The binder covers a mostly helical surface of the Rap1a immunity protein domain-containing protein from Sphingobium, where aromatic and aliphatic side chains lie among polar and charged ones. Each binding outcome here is computed from the interface of a predicted structure, and nothing is measured.

Target: MWRRTRFAPLAAVLCAHGPSMAAAVPPPVVPVPAVKPPNTPVPPDRGIGYLTATQLGARCTDGSTAGTSYCFAFITGVNDTMQAYERWLGQKEFCPDANVSQGDLRKDFLAYLNAYPKNGQGQAASVVVVALKTRYPCKPG

Starting minibinder: MKLTDKEKIERLKAILEKVKHTIDLAEEAEKQGNGPSANPVVRGMALFNLDTLYIEALTVLDS

Predicted complex (target, then binder):
């Protein structure tokens, strides 16, 4: 019983996935050159890369529906993510009351910024974490 | 709230212990093949936690 050795054409092998062939053969990934960080940090207040705490504070206080929605989504997103970090660290440092609202979290972030304005240049997500941990510490023990 | 220099030093020492804890967790995960090199979630968590500790330290210095 002779099994014919089928040499699939190299083109056919390269096109091996039928209906998703165009999606299954992305362009070759061009290696991204290793980029050293600049000697000076990119200023975050230019809006390139990531949001500063000052920029988030401006969104939280601008009074528009869009600004309010942005503020709440950002702060609650950080709040929800803090549980994953606490699980990885094996340390619980953020202990809010059960009824803490989005408005409470915004108020607490803004109060922190007013108390520590030099930290306004920090990454917004990091400053929100510190503001919430400062406001809602866990009891020692 | 105003801290004395002694209180600032005590709080900064506690922050440095948390920095060491973060580094130790990342190194242990690296030894097990699930650390910052191979796992972008662990890498992101370690870097983010270190950044929050930096902000905490700035808060202490400004207190």
């Amino acid at each position: 019983m002779w099994r014919r050795t089928r040499f699939a054409p190299l083109a056919a092998v390269l096109c091996a996935h039928g209906p998703s062939m165009a999606a299954a053969v992305p362009p070759p990934v061009v290696p991204v050159p290793a980029v050293k960080p600049p000697n000076t940090p990119v200023p975050p207040d230019r809006g390139i890369g990531y949001l500063t705490a000052t920029q988030l504070g401006a969104r939280c206080t601008d009074g528009s529906t869009a600004g309010t929605s942005y503020c709440f989504a950002f702060i609650t997103g950080v709040n929800d993510t803090m549980q994953a970090y606490e699980r990885w660290l094996g340390q619980k440092e953020f202990c809010p009351d059960a009824n803490v609202s989005q408005g409470d979290l915004r108020k607490d972030f803004l109060a922190y910024l007013n108390a520590y304005p030099k930290n306004g240049q920090g990454q917004a997500a990091s400053v929100v974490v510190v503001a919430l941990k400062t406001r809602y510490p866990c009891k020692p023990g | 709230m105003k801290l004395t220099d002694k209180e600032k030093i005590e709080r900064l020492k506690a922050i440095l212990e948390k920095v060491k804890h973060t580094i130790d967790l990342a190194e242990e995960a690296e030894k097990q093949g699930n650390g910052p090199s191979a796992n972008p979630v662990v890498r992101g968590m370690a870097l983010f936690n270190l950044d929050t500790l930096y902000i905490e330290a700035l808060t202490v210095l400004d207190s």

The binder's first helix lies against target Trp88, Leu89, Gln91 and Glu93. Its second runs from Trp88 and Tyr85, across Ser126, Val129 and Val130, to Tyr112, Lys118 and Asn119. Each trial makes replacements in the current lead, initially this 63-residue design.

In the first trial, the binder with F48L/N49R is predicted to outbind the current lead, and takes its place. On the second helix, Leu48 keeps Phe48's contacts with target Tyr85 and Ser126 but loses Ala125 and Val129. Where Asn49 meets only target Leu89, Arg49 also reaches Tyr85, hydrogen-bonds to Gln91 and forms a salt bridge with Glu93. These links may outweigh the nearby positive charge of target Lys133, though neither replacement is tested alone here.

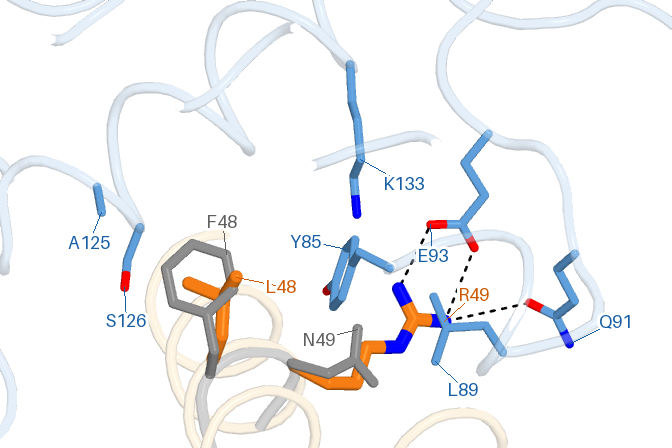
F48L/N49R, with old side chains in gray, new ones in orange and target residues, including Tyr85, Gln91 and Glu93, in blue. Throughout, dashed lines are the polar contacts of just the one model drawn; some don't hold up in repeat predictions, and the text doesn't count them.

I55F, compared with the current lead, is predicted to reduce affinity and is dropped. Ile55, on the second helix, rests against target Val127 and Val130. Phenylalanine keeps Asn119 and Ser126 as neighbors but trades the valines for Gly122, suggesting that a flat ring fits this hydrophobic patch less well than a branched chain.

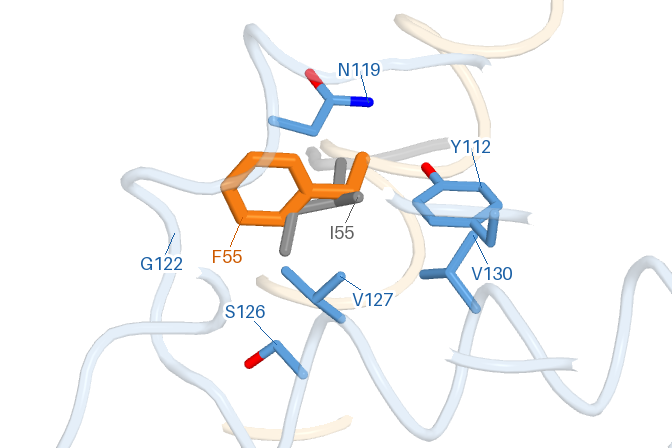
I55F with target Gly122, Ser126, Val127 and Val130.

The T52L variant is expected to bind much less avidly than the current lead. Thr52, midway along the second helix, hydrogen-bonds to target Tyr85 and sits against Ser126, Val129 and Val130. The variant has no reliable modelled pose, but leucine is plausibly too large for so close an approach. Threonine stays.

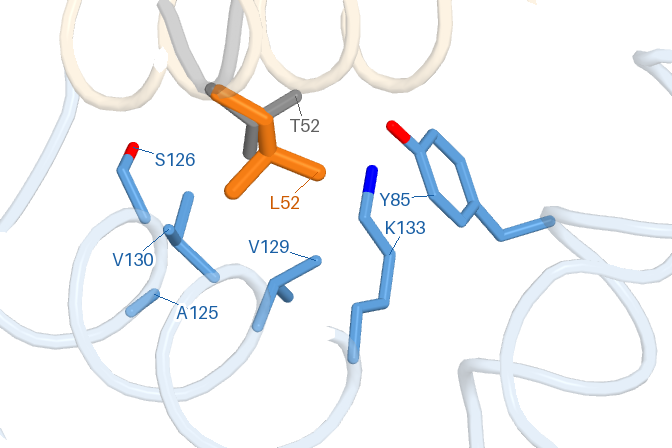
T52L laid onto the earlier design's pose, with target Tyr85, Ser126, Val129 and Val130.

Incorporating T59V/D62N is predicted to reduce affinity sharply, so the pair is discarded. Near the binder's C terminus, Thr59 hydrogen-bonds to target Tyr112 and Asn119, while Asp62 forms a salt bridge with Lys118. Valine lacks the hydroxyl and asparagine the charge. Either loss could matter, and the variant's placement is too uncertain to tell.

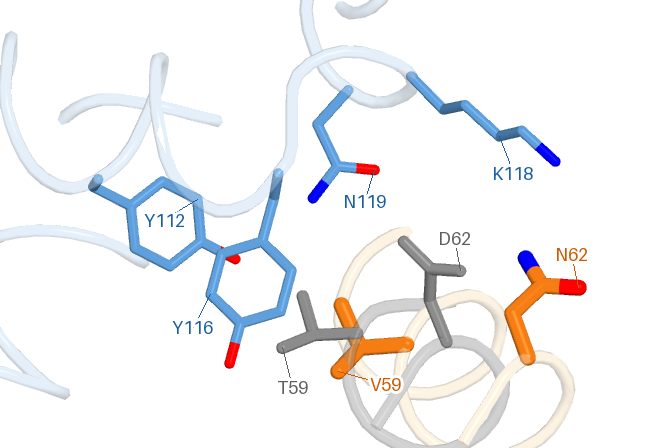
T59V/D62N with target Tyr112, Tyr116, Lys118 and Asn119.

If E56N is applied, predicted binding goes down, and the lead is unchanged. Glu56, on the second helix, lies against target Val130 and pairs with Lys133. No dependable pose emerges for the variant, but a shorter, neutral asparagine cannot supply that salt bridge, which probably accounts for the decline.

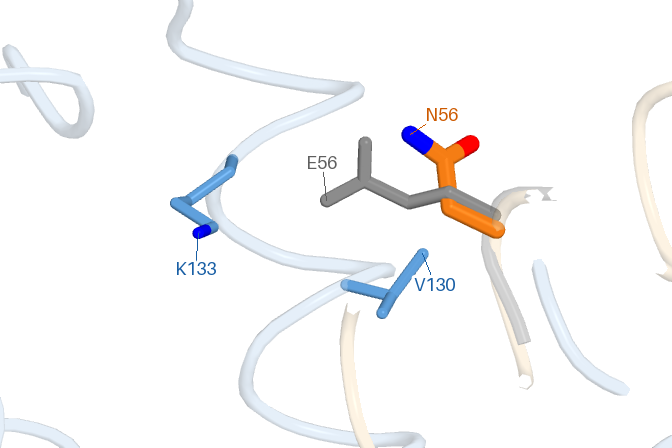
E56N with target Val130 and Lys133.

The binder with I23V is predicted to match the current lead and is not kept. Neither isoleucine nor valine at this first-helix position makes a consistent target contact, so trimming a methyl group appears to matter little.

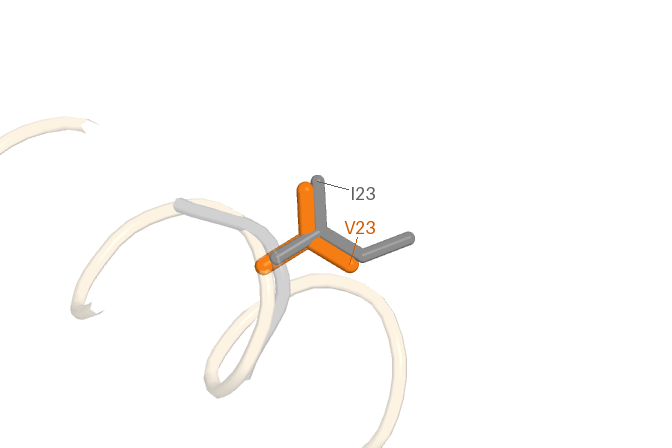
I23V, with no target residue close enough to be drawn.

T59Y, compared with the current lead, is predicted to reduce affinity greatly and is set aside. The variant cannot be placed with confidence. Tyrosine retains a hydroxyl but holds it much farther from the backbone, probably too far to reproduce Thr59's hydrogen bonds to target Tyr112 and Asn119, and its ring may crowd Tyr116.

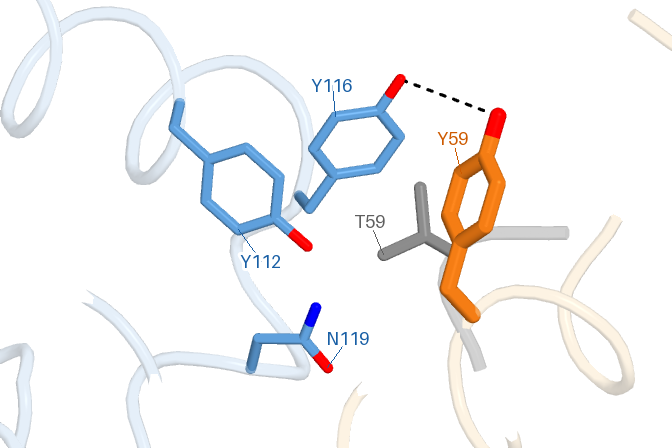
T59Y with target Tyr112, Tyr116 and Asn119.

The V42K/A46I variant is expected to bind about as well as the current lead, which stays. Both positions, early in the second helix, touch target Trp88 before and after. The broad indole ring seems to accept the larger side chains without gaining from the pair.

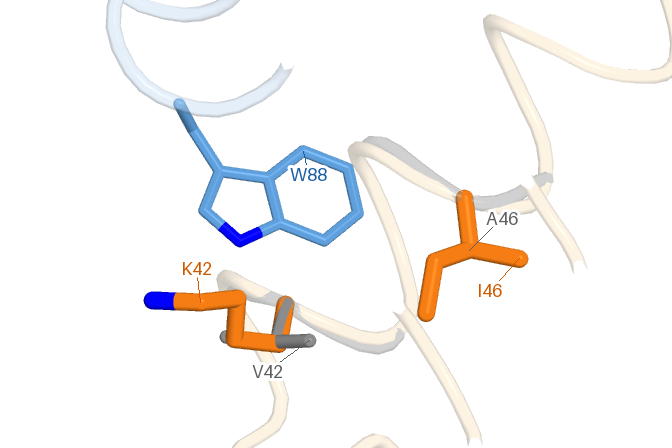
V42K/A46I with target Trp88, the old binder laid onto the new pose.

Incorporating R49W is predicted to reduce affinity, so arginine remains. Tryptophan still touches target Tyr85 and Leu89 and adds Val129 and Lys133, but gives up the hydrogen bond to Gln91 and the salt bridge with Glu93. Binder Thr52 also loses its bond to Tyr85. Added hydrophobic contact apparently fails to make up for these polar links.

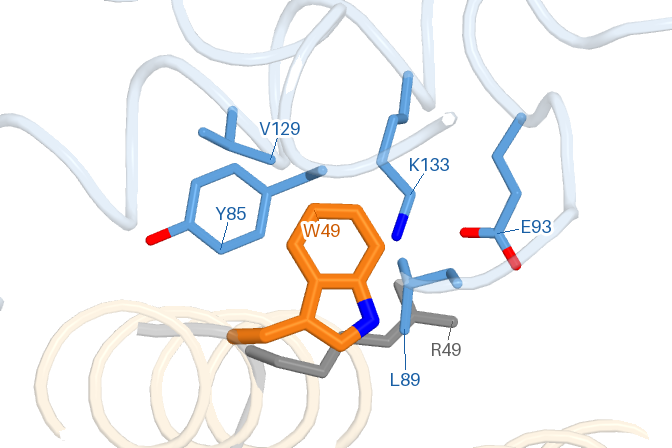
R49W with target Tyr85, Leu89, Glu93, Val129 and Lys133, the old binder laid onto the new pose.

If R49G is applied, predicted binding goes down, and it too is dropped. The resulting pose is uncertain. Glycine offers nothing in place of arginine's contacts with target Tyr85, Leu89, Gln91 and Glu93, and may also loosen the helix.

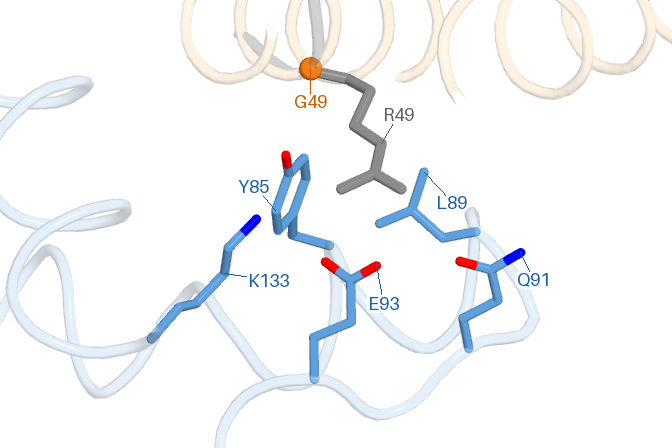
R49G laid onto the earlier design's pose, with target Tyr85, Leu89, Gln91 and Glu93.

The binder with T52S is predicted to outbind the current lead and is carried forward. Serine stays against target Ser126 and Val129 but loses Val130 and the hydrogen bond to Tyr85. The pose shifts, bringing binder His21 against target Leu89 and moving binder Leu48 off Ser126 to reach Thr81. Taken with T52L, this suggests that small size matters more here than the hydrogen bond.

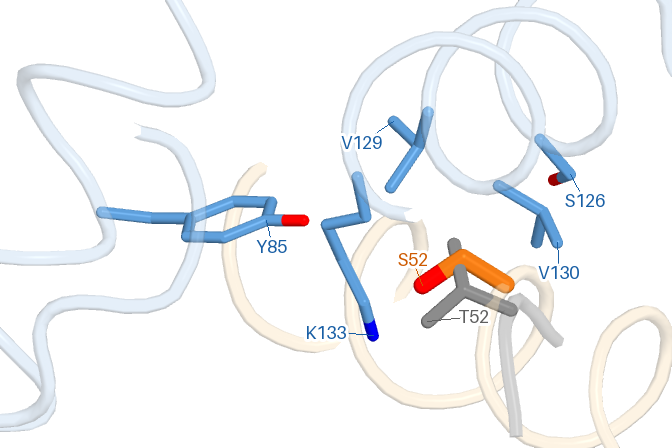
T52S with target Tyr85, Ser126, Val129 and Val130.

D51E/D62N, compared with the current lead, is predicted to reduce affinity steeply and is not adopted. In the lead's second helix, Asp51 hydrogen-bonds to target Ser126 and Asp62 pairs with Lys118. Lengthening one acid and neutralizing the other could disturb both links, but the variant yields no trustworthy pose, and the effects cannot be separated.

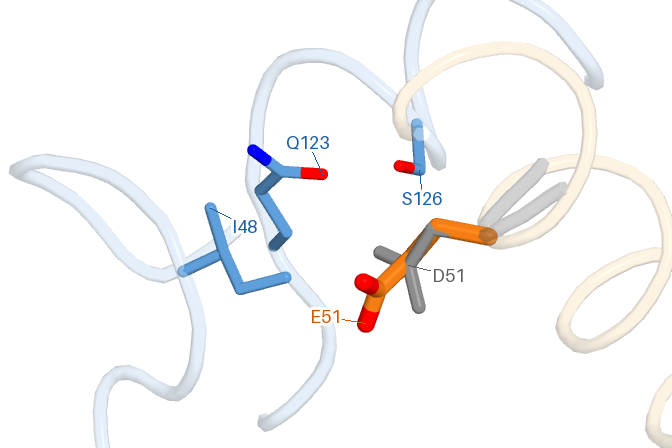
D51E with target Ile48, Gln123 and Ser126.

The L48Y variant is expected to bind far less avidly than the current lead, so leucine stays. Binder Leu48 nestles among target Thr81, Tyr85, Ala125 and Val129. Tyrosine hydrogen-bonds to the Ala125 backbone but loses Thr81 and Val129. The pose moves, and binder Arg49 parts from target Tyr85 and Gln91. The long, polar-tipped ring probably fits only by displacing the helix.

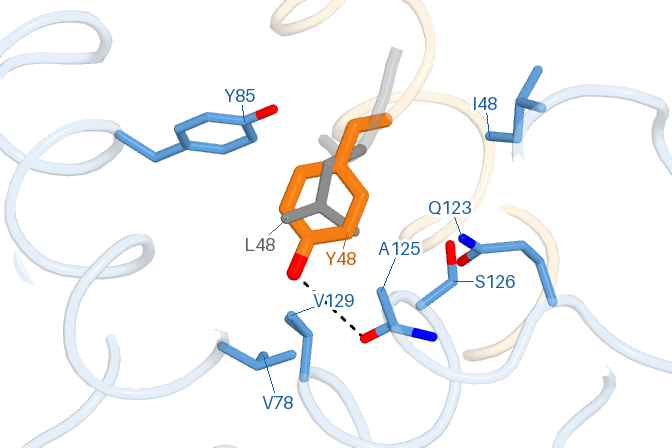
L48Y with target Tyr85, Ala125, Ser126 and Val129.

Incorporating L25V/V42R is predicted to boost affinity greatly, making this the current lead. Position 25, on the first helix, still touches target Trp88 and Leu89, and position 42 still touches Trp88. The binder shifts: its His21 hydrogen-bonds to the target Leu89 backbone instead of Gln91, and its Thr22 leaves Trp88. A smaller valine may let the helix settle while arginine lies along the indole, but the contacts do not explain so large a gain or single out either replacement.

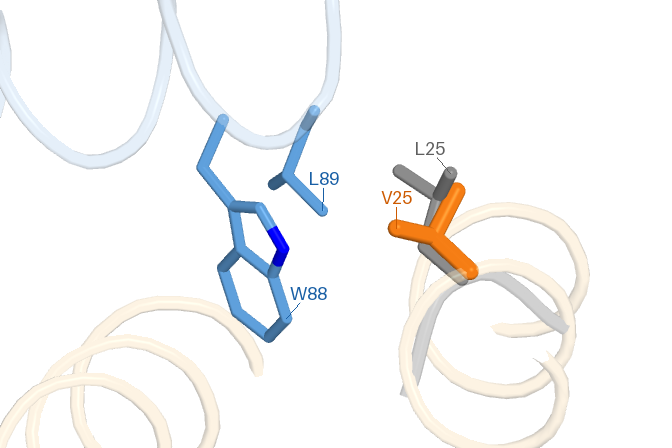
L25V with target Trp88 and Leu89, the old binder laid onto the new pose.

If A38T is applied, predicted binding stays flat, and alanine is retained. This position lies in the loop between the binder's helices, where neither side chain has a lasting contact with the target.

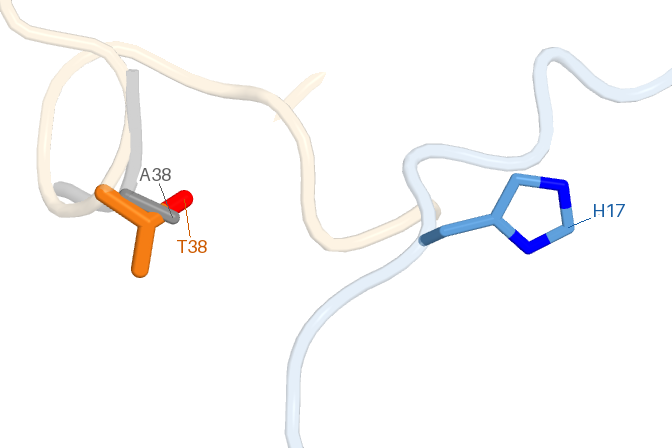
A38T with target His17.

The binder with L47D is predicted to outbind the current lead and replaces it. Leu47, on the second helix, has no stable target contact, and aspartate only grazes target Trp2. However, binder Ala26 and Pro36 now meet Trp2, and binder Ile23 meets Arg3. The benefit may be indirect, with a smaller, acidic residue helping the target's arginine-rich N terminus lie alongside the binder.

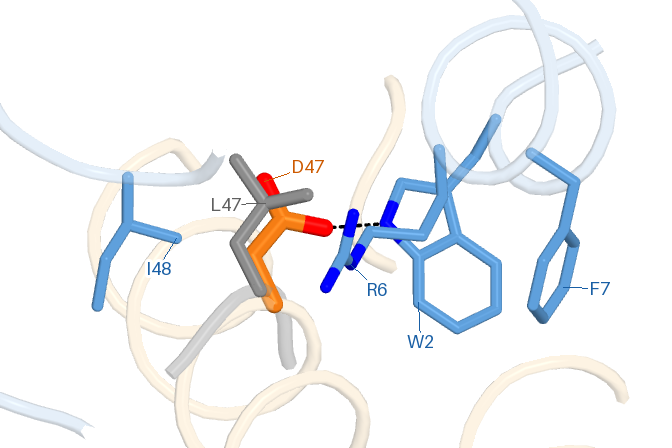
L47D with target Trp2, Arg6, Phe7 and Ile48.

D51E/I55N, compared with the current lead, is predicted to reduce affinity heavily and is discarded. Glu51 still touches target Ser126 but lacks Asp51's hydrogen bonds to it and to Gln123. Asn55 bonds to Ser126 while abandoning Val127 and Val130. Both an overlong acid and lost hydrophobic cover may contribute.

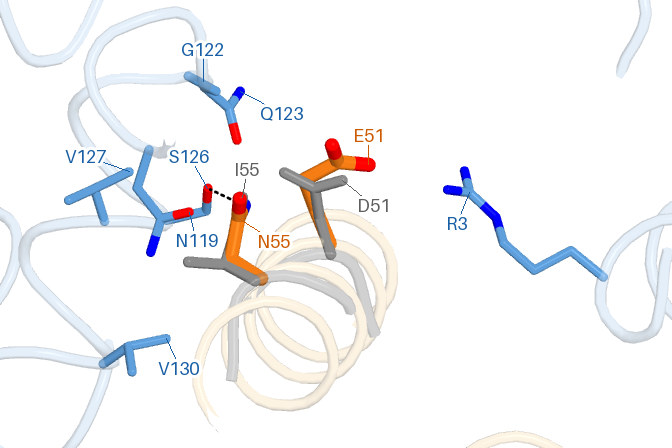
D51E/I55N with target Gln123, Ser126, Val127 and Val130.

The S37E variant is expected to bind about as well as the current lead and is not retained. In the binder's loop, serine brushes target Trp2, whereas glutamate rests against Met1. This peripheral exchange brings no salt bridge and seems to count for little.

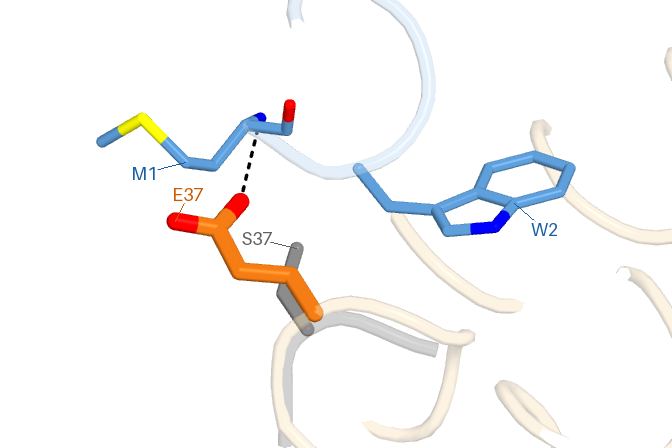
S37E with target Met1 and Trp2.

Incorporating L48F/I55S is predicted to reduce affinity markedly, leaving the lead in place. Binder Phe48 keeps leucine's contacts with target Thr81, Tyr85, Ala125 and Val129, while Ser55 leaves Val127 and Val130 for Ser126. Uncovering the valines is the more visible cause and echoes the other replacements at 55, although a cost from phenylalanine cannot be excluded.

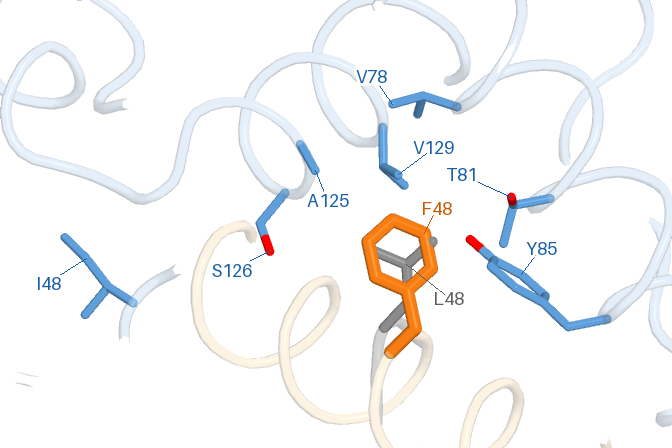
L48F with target Thr81, Tyr85, Ala125 and Val129.

The best design overall carries L25V/V42R/L47D/F48L/N49R/T52S. Its interface is modelled with confidence, and it is predicted to bind far better than the starting design.

Final minibinder: MKLTDKEKIERLKAILEKVKHTIDVAEEAEKQGNGPSANPVRRGMADLRLDSLYIEALTVLDS

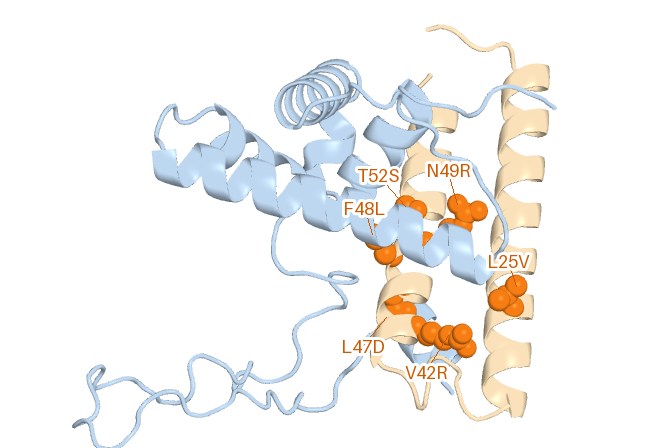
The whole final complex, with the target in pale blue, the binder in pale orange and side chains that differ from the start as orange spheres.

The predictions favor a binder whose second helix fits closely against this target. Position 48 suits leucine beside target Tyr85 and Val129, position 52 a small serine against Ser126 and Val129, and position 55 a branched hydrophobe over Val127 and Val130. Around these, the favored polar residues are Arg49 for target Gln91 and Glu93, Glu56 for Lys133, and Thr59 for Tyr112 and Asn119. Binder Asp51 and Asp62 also appear worth keeping, although each is changed only alongside another replacement.

At target Trp88 and Leu89, the predictions favor binder Val25 and Arg42 as a pair. They also favor Asp47 near the target's N terminus, while the loop replacements at 37 and 38 make little difference. They argue against added bulk at 52 and 59, tyrosine at 48, aromatic or small polar residues at 55, and loss of the charges at 49 and 56.